The starting design is a 72-residue minibinder of three helices, set against a DUF2190 family protein from Castellaniella, of which the sequence shown may be a single domain.

Target sequence: MAIDYPQIAEGAHAAILDAGGPVTLIQPGASEYIPGQGMVTQPDIEHPCTGVVFDFGLHQSGAAFTAGSLIEAGDKQLYLSPEGVPAAIGPGFRVQAFGESFTVVSVKATAPAGVPVLYECQLRR

Starting binder sequence: MSPEALEALFERLVANRDTLERQGANVRAAVRLLFEVAALESGEPVDRAEYERQFERLARRVEAAFRELRRQ

Modelled complex:
């Protein structure tokens, strides 16, 4: 019998909820021009989320995480539950997890039948 | 999943012991997560019973390795 991709994705999602802890996504505030004030940058937006962070395997350095993004030594891989994750997630977000701060370099989504069940973020200091 | 892929998961999970402990992560759930993601990426057909046996073997092996490292 062939692998049931939706069932496996649900298992990975449940495992994030069981293994994970609080992480905070920090969405950069939008900048806009306001007549009479010039460029104004809005405050960053914090999104409380649930996730778990891994180191990449040693053999993964130099391999692509996404098209156009290579894994560098010291990068981390964050697995996120979609709960609380804004649709705008992408490069330029920051992550605060276990007393450390990271920049999101790239993001992959797993979305069987179009419904996200997990995100994977490549993190860099 | 192939024996080589399972060994690579084991090595990665053991190498991640400190990172998982700093987060207070549930070890068995972390094993399940990486196992399921690797299964998605492989796309190999595997019956469900063999799938669960592979996971259980991997989880027991990782848990034993973490216990041994704590004794040192």
């Amino acid at each position: 019998m062939a692998i049931d991709y939706p069932q496996i994705a649900e298992g990975a999602h449940a495992a994030i909820l069981d293994a994970g802890g609080p992480v905070t996504l920090i969405q950069p505030g939008a900048s806009e021009y306001i007549p009479g004030q010039g460029m104004v940058t809005q405050p960053d937006i914090e999104h409380p989320c649930t996730g778990v962070v891994f180191d990449f395997g040693l053999h993964q350095s130099g391999a692509a995480f996404t098209a156009g993004s290579l894994i560098e030594a010291g990068d981390k891989q964050l697995y996120l539950s979609p709960e609380g994750v804004p649709a705008a997630i992408g490069p330029g977000f920051r992550v605060q997890a276990f007393g450390e701060s990271f920049t999101v370099v790239s993001v992959k989504a797993t979305a069987p039948a179009g419904v996200p069940v997990l995100y994977e973020c490549q993190l860099r200091r | 999943m192939s024996p080589e892929a399972l060994e690579a998961l084991f090595e990665r999970l053991v190498a991640n012991r400190d990172t998982l402990e700093r987060q207070g992560a549930n070890v068995r759930a972390a094993v399940r997560l990486l196992f399921e993601v690797a299964a998605l990426e492989s796309g190999e057909p595997v019956d469900r019973a063999e799938y669960e046996r592979q996971f259980e073997r991997l989880a027991r092996r990782v848990e034993a390795a973490f216990r041994e490292l704590r004794r040192q």

The binder's first helix lies along a target strand and loop running from Val53 to Asp55, with binder Arg12, Asn16, Thr19 and Gln23 supplying hydrogen bonds. Its second helix covers a largely nonpolar surface formed by the target's helix from Tyr5 to Ala19, together with target Phe54 and Tyr79. The third helix contributes little beyond binder Tyr51, which rests on target Ile8. All structures here are predicted, and every statement about binding comes from scoring their interfaces, with nothing measured. Each mutant is built on the baseline, the best design so far, and compared with it.

The first mutant carries A30E and V46F. Binder Ala30 sits against target Phe54, while Val46, in a loop, only grazes target Ile3. By the model, this mutant is much less likely to bind. Phe46 reaches target Ile3 and Ile8, but Glu30 makes scant contact with Phe54. A carboxylate beside that nonpolar ring may cost more than the new loop contacts return.

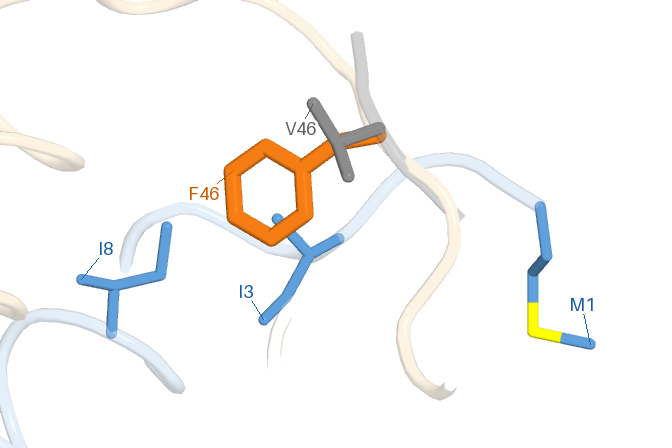
V46F near target Met1, Ile3 and Ile8, with the old side chain gray, the new one orange and target residues blue, as in all the close-ups. Here and below, any dashes link polar atoms that lie close in one sampled model; some don't hold up in repeat predictions, and the text doesn't count them.

Next come T19E, L33F and E36D. Binder Thr19 hydrogen-bonds to target Asp55, Leu33 lies among target Ala12, Ile16, Phe54 and Tyr79, and Glu36 rests on target Ile8 and Ala12. Predicted binding becomes less likely. Glu19 forms a salt bridge with target Lys76 but also approaches the acidic Asp55 and Glu100. Phe33 stays in the nonpolar patch, and Asp36 has no stable contact. Repulsion at position 19 is one plausible cause.

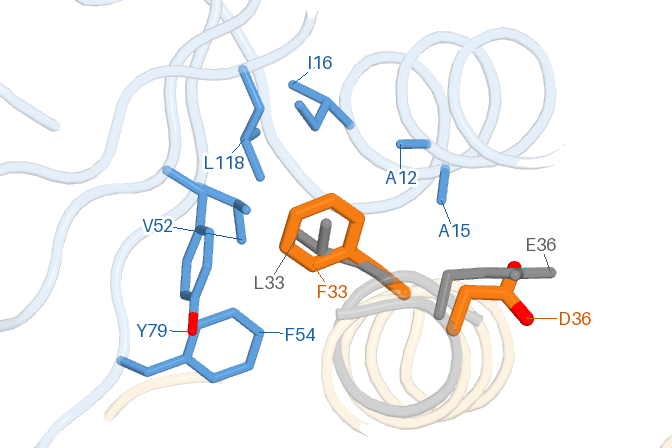
L33F and E36D, with target Ala12, Ala15, Ile16, Val52, Phe54 and Tyr79.

Q23E is paired with R32V. Binder Gln23 hydrogen-bonds to the backbone of target Val53 and touches Val53 and Phe98, and Arg32 leans on target Ala15. The model finds this mutant less likely to bind. Both new residues keep those contacts, but binder Thr19 loses its bond to target Asp55, and binder Arg22 its salt bridge with target Glu100. Extra negative charge may unsettle this polar edge, even though hydrogen bonds appear elsewhere.

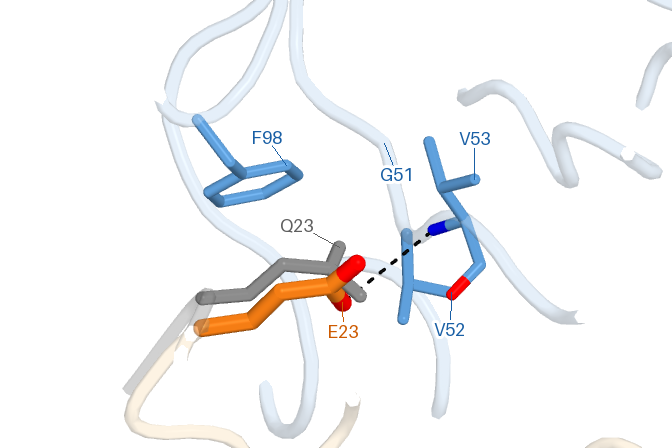
Q23E beside target Val52, Val53 and Phe98.

R12F and E36D alter opposite sides of the site. Binder Arg12 hydrogen-bonds to target Gln77 and the Asp55 backbone, while Glu36 lies on the target helix. The modelled likelihood of binding is essentially unchanged, and the baseline stays. Phe12 settles against target Phe54, Asp55 and Phe56, and Asp36 this time keeps its neighbours and bonds to the target Ala12 backbone. Aromatic packing may make up for the arginine's hydrogen bonds.

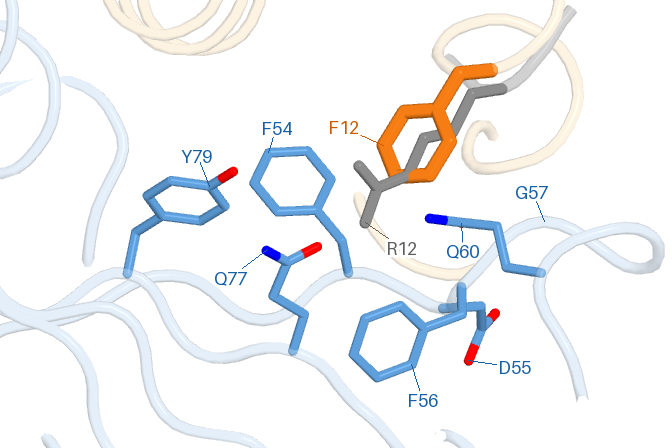
R12F among target Phe54, Asp55, Phe56, Gln77 and Tyr79.

A30L and E36F enlarge two residues of the second helix, the alanine facing target Phe54 and the glutamate on target Ile8 and Ala12. Binding is predicted to be far less likely. Leu30 touches target Ala19 and Phe54, Phe36 trades Ala12 for target Val117, and binder Leu20 loses contact with Phe54. The added bulk may prevent the helices from seating closely.

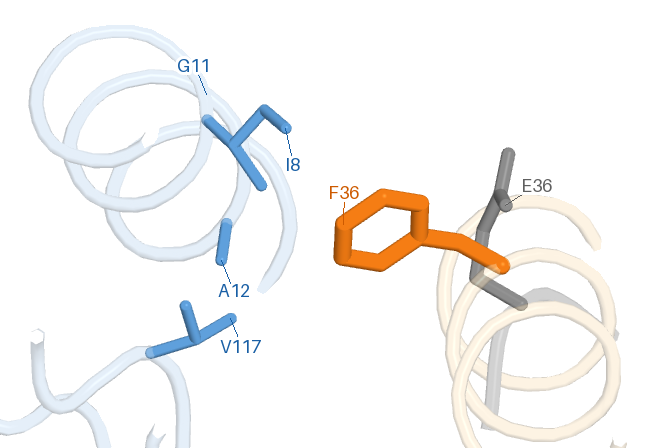
E36F with target Ile8, Gly11, Ala12 and Val117.

A15Y and E44F lie at the margins, where binder Ala15 just brushes target Asp55 and the loop residue Glu44 has no lasting partner. By the model, this mutant is about as likely to bind as the baseline, which is retained. Tyr15 meets target Asp55 and Leu58, and Phe44 skims target Ile3 and Ile8. Such peripheral contacts seem to add little.

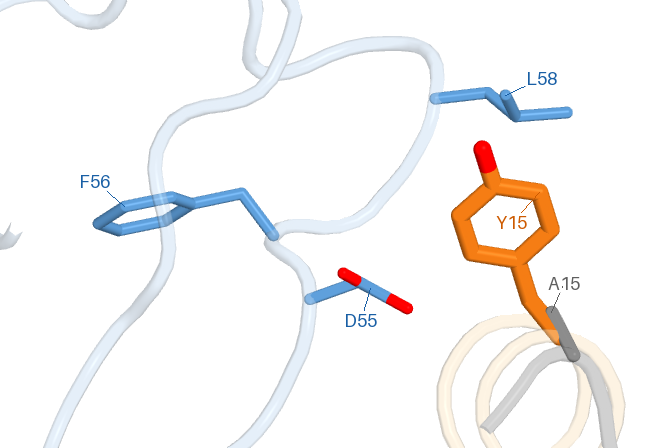
A15Y next to target Asp55, Phe56 and Leu58.

Q23E returns with L34I. Binder Gln23 bonds to the target Val53 backbone, and Leu34 sits against target Phe54 and Tyr79. The predicted chance of binding falls sharply. Both replacements preserve their contacts, although binder Ala30 slips off Phe54, so the contacts hardly explain a loss this large. The charge at 23 or the fit of a beta-branched side chain at 34 could be responsible.

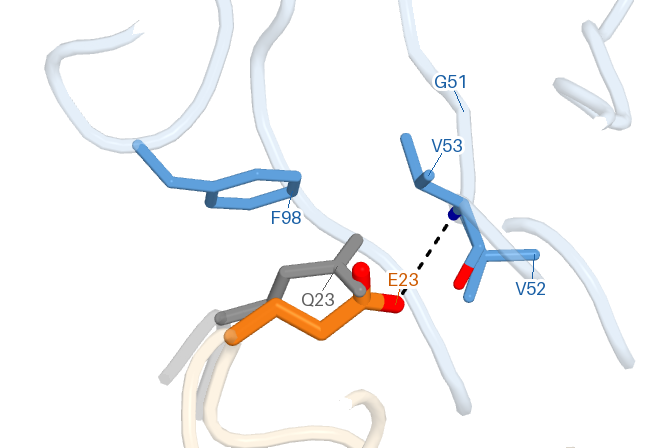
Q23E with target Gly51, Val52, Val53 and Phe98.

R12M and Q23K replace the hydrogen-bonding residues at either end of the first helix's contact, which hold target Asp55 and Gln77 on one side and Val53 on the other. This mutant is much less likely to bind in the model, and the binder shifts position. Met12 lies on target Phe54, Phe56 and Gly57, while Lys23 leaves the strand for target Ala19 and Gly20. The polar links from binder Thr19 and Arg22 also disappear. Releasing both ends probably lets the helix drift.

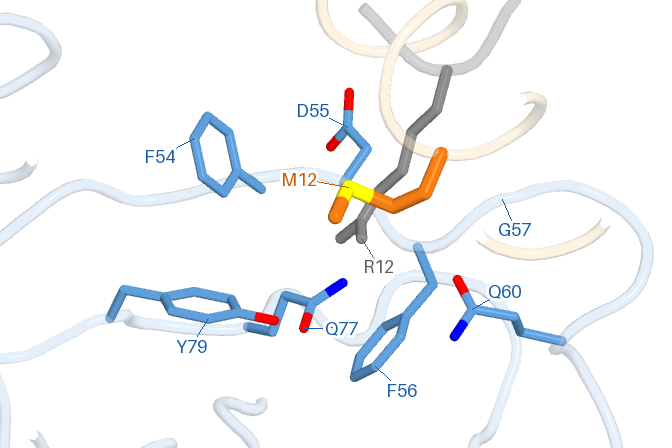
R12M among target Phe54, Asp55, Phe56, Gly57 and Gln77.

R12Q and E44D shorten the arginine that bonds to target Asp55 and Gln77 and a glutamate with no regular partner. The model rates binding as less likely. Gln12 only brushes target Asp55, Gly57 and Gln60, and Asp44 scarcely reaches target Ile3. Glutamine appears to give up the arginine's bonds without the packing that phenylalanine offered.

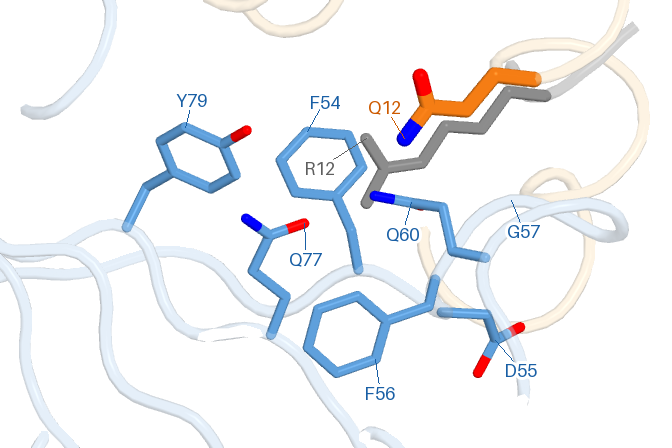
R12Q near target Asp55, Gly57, Gln60 and Gln77.

The next mutant combines N16D and V46M. Binder Asn16 lies on target Phe54 and Asp55 and bonds to the latter's backbone, whereas Val46 has only its faint contact with target Ile3. Binding becomes far less likely, by the model. Asp16 keeps the asparagine's contacts but puts a negative charge beside Asp55, and Met46 finds no steady partner. Repulsion between the aspartates is the likelier explanation.

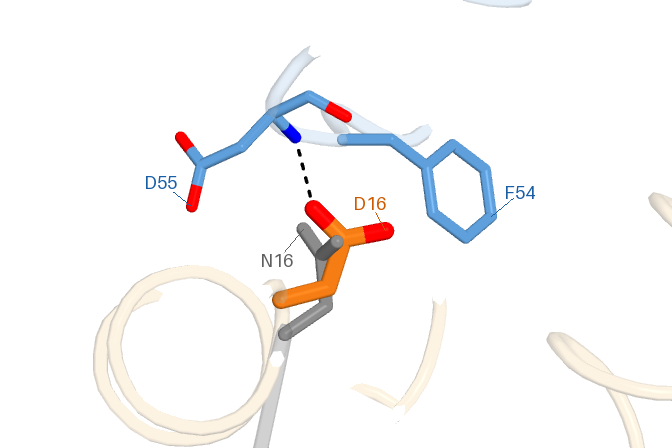
N16D against target Phe54 and Asp55.

L20T, R22Y and L33F are made together. Binder Leu20 touches target Phe54, Arg22 meets target Phe98 and pairs with Glu100, and Leu33 occupies the nonpolar patch. The result is predicted to be much less likely to bind, and it sits differently on the target. Thr20 loses Phe54, Tyr22 touches Phe98 and Glu100 without a salt bridge, and Phe33 spreads to target Ala15, Ala19 and Val52. The lost contacts, or crowding by the ring at 33, may displace the binder.

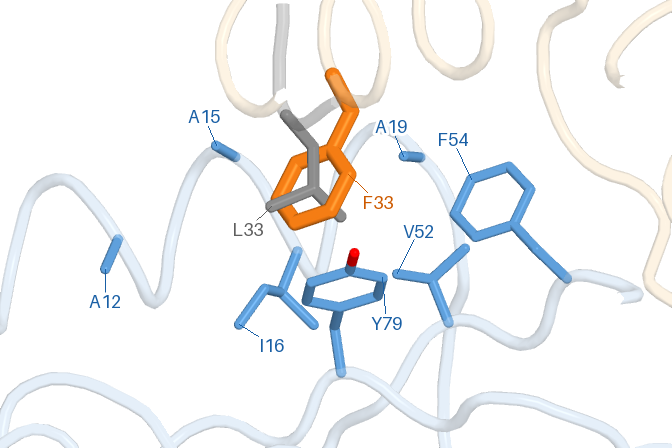
L33F among target Ala12, Ala15, Ile16, Ala19, Val52, Phe54 and Tyr79.

N16F, T19R and E36I replace two binder residues that hydrogen-bond to target Asp55 and the glutamate on target Ile8 and Ala12. The model makes this combination far less likely to bind. Phe16 lies along target Phe54 to Phe56 but cannot supply the backbone bond. Arg19 forms salt bridges with target Asp55 and Glu100, while nearing the positive Lys76 and Arg125, and Ile36 adds target Gly11. Losing the bond at 16 may matter, though the three effects cannot be separated.

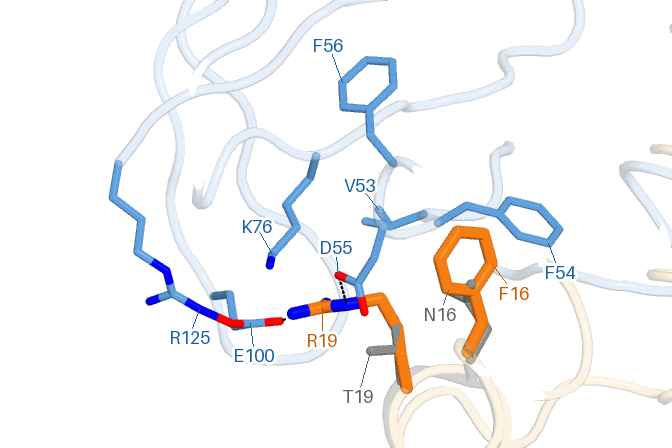
T19R and N16F with target Val53, Phe54, Asp55, Phe56, Lys76, Glu100 and Arg125.

N16D appears again, now with L34K, altering the asparagine bonded to target Asp55 and the leucine on target Phe54 and Tyr79. By the model, the mutant is less likely to bind. Lys34 keeps both aromatic neighbours, Asp16 again sits close to Asp55, and binder Arg12 loses its bonds to Asp55 and target Gln77. A second decline with Asp16 strengthens the case for charge repulsion.

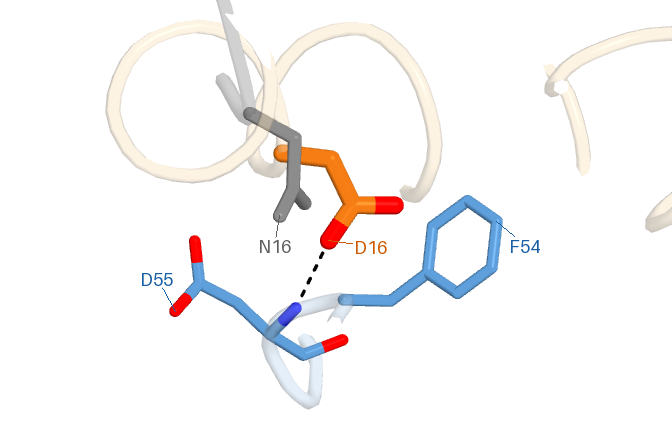
N16D beside target Phe54 and Asp55.

E36N and E44G remove two acids, one resting on target Ile8 and Ala12 and the other in the loop, with no stable contact. This mutant is more likely to bind, by the model, and becomes the baseline with both replacements. Asn36 keeps its neighbours and adds a hydrogen bond to the Ile8 backbone, while Gly44 remains clear of the target. A small neutral amide plausibly suits this nonpolar helix, and glycine may help the loop turn. Either could account for the gain.

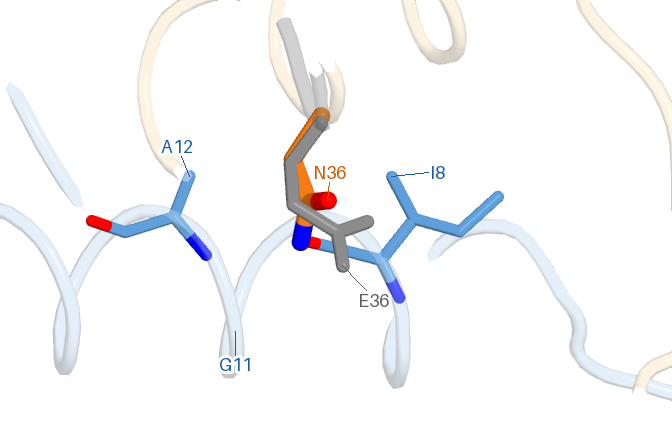
E36N against target Ile8, Gly11 and Ala12.

N16Q, N36D and R48V are made on this new baseline. Binder Asn16 and Asn36 bond to the backbones of target Asp55 and Ile8, respectively. Arg48, in the third helix, now touches target Ile3, bonds to target Gln7 and shares a backbone hydrogen bond with target Met1. Predicted binding is less likely. Gln16 preserves its contacts, Asp36 bonds to target Ala12 instead, and Val48 disengages. Losing the hold on the target's N-terminus may contribute, as may the restored charge at 36.

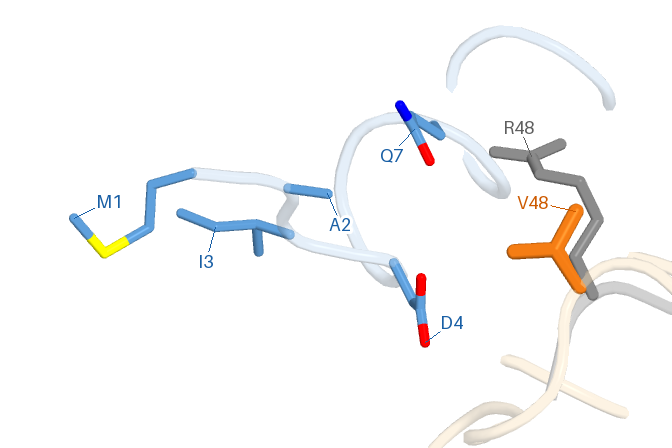
R48V near target Met1, Ile3 and Gln7.

Another mutant carries A29W, R48Y and A49Q. Binder Ala29 sits on target Asp18 and Ala19, Arg48 engages target Met1, Ile3 and Gln7, and Ala49 grazes Met1. The model judges it less likely to bind. Trp29 extends to target Ala15, Tyr48 keeps Met1 and Ile3 but loses Gln7, and Gln49 makes no lasting contact. Tryptophan may be too large where the helices approach closely, though the contacts do not settle this.

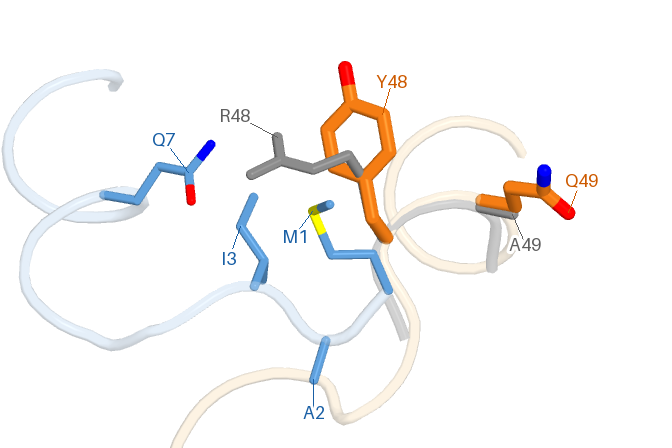
R48Y and A49Q with target Met1, Ala2, Ile3 and Gln7.

A25S and L33N change a loop alanine that skims target Ala19 and the leucine amid target Ala12, Ile16, Phe54 and Tyr79. The predicted likelihood of binding hardly moves, so neither is kept. Ser25 gains a hydrogen bond to the Ala19 backbone, while Asn33 retains only Tyr79. The new bond may offset the lost packing, or Leu33 may matter less than its central position suggests.

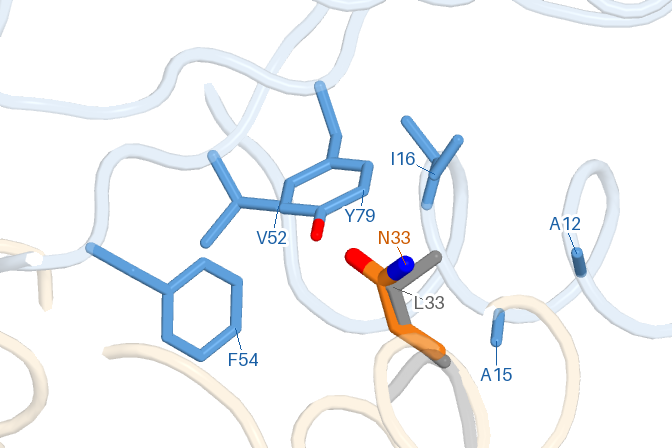
L33N with target Ala12, Ile16, Val52, Phe54 and Tyr79.

R12W, A30G and V37N replace the arginine bonded to target Asp55 and Gln77, the alanine on target Phe54 and the valine on target Tyr79. The modelled chance of binding drops steeply. Trp12 keeps the Asp55 bond and spreads over the adjoining target loop, Gly30 all but leaves Phe54, and Asn37 hydrogen-bonds to Tyr79. Binder Asn36 also loses its bond to target Ile8. Glycine and asparagine both favor helices poorly, so the second helix may be weakened.

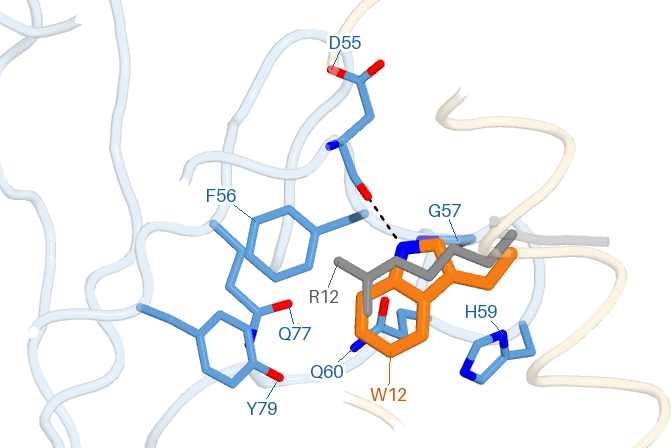
R12W among target Asp55, Phe56, Gly57, His59, Gln60 and Gln77.

T19R, A39L and R48E involve all three helices. Binder Thr19 bonds to target Asp55, Ala39 touches target Ile8, and Arg48 contacts target Met1, Ile3 and Gln7. By the model, this mutant is more likely to bind, and all three replacements enter the baseline. Arg19 bridges target Asp55 and Glu100 and lies across Val53 and Phe54, despite the nearby positive Lys76 and Arg125. Leu39 presents a larger side chain to Ile8, and Glu48 keeps Met1 and Ile3 without Gln7. The salt bridges are an attractive explanation, but Arg19 also appeared in a much poorer mutant, so their benefit, if real, depends on the accompanying residues.

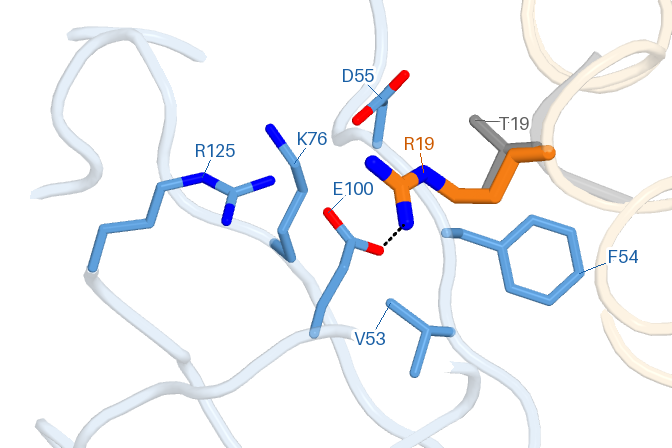
T19R with target Val53, Phe54, Asp55, Lys76, Glu100 and Arg125.

This mutant is the best design overall, carrying T19R, E36N, A39L, E44G and R48E. Its interface is predicted with confidence, and the model finds it much more likely to bind than the starting design.

Final binder sequence: MSPEALEALFERLVANRDRLERQGANVRAAVRLLFNVALLESGGPVDEAEYERQFERLARRVEAAFRELRRQ

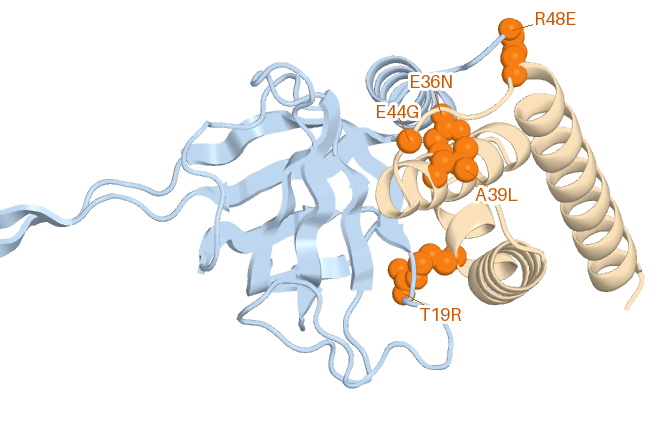
The final complex, with the target pale blue, the binder pale orange and side chains that differ from the start as orange spheres.

Because replacements were always made in groups, the preferences that follow are inferences. Along the target's Val53 to Asp55 stretch, the predictions favor neutral amides at binder positions 16 and 23 that bond to the backbone, and an arginine at 19 reaching target Asp55 and Glu100. Position 12 suits arginine, with phenylalanine apparently tolerated. Every mutant with an acid at 16, 19 or 23 is predicted to be less likely to bind.

Over the target's helix and its Phe54 and Tyr79, the predictions favor nonpolar side chains of modest size: leucines at binder positions 20, 34, 39 and 40, valine at 37, and alanines at 29 and 30. Leucine also serves at 33, although asparagine is tolerated there alongside Ser25. Position 36 does best with a small neutral amide bonded to the target Ile8 backbone, and position 48 with a residue that stays in touch with target Met1 and Ile3. The model argues against replacing Ala30, and against large aromatic rings at 29, 33 or 36, which add contacts yet appear only in poorer mutants.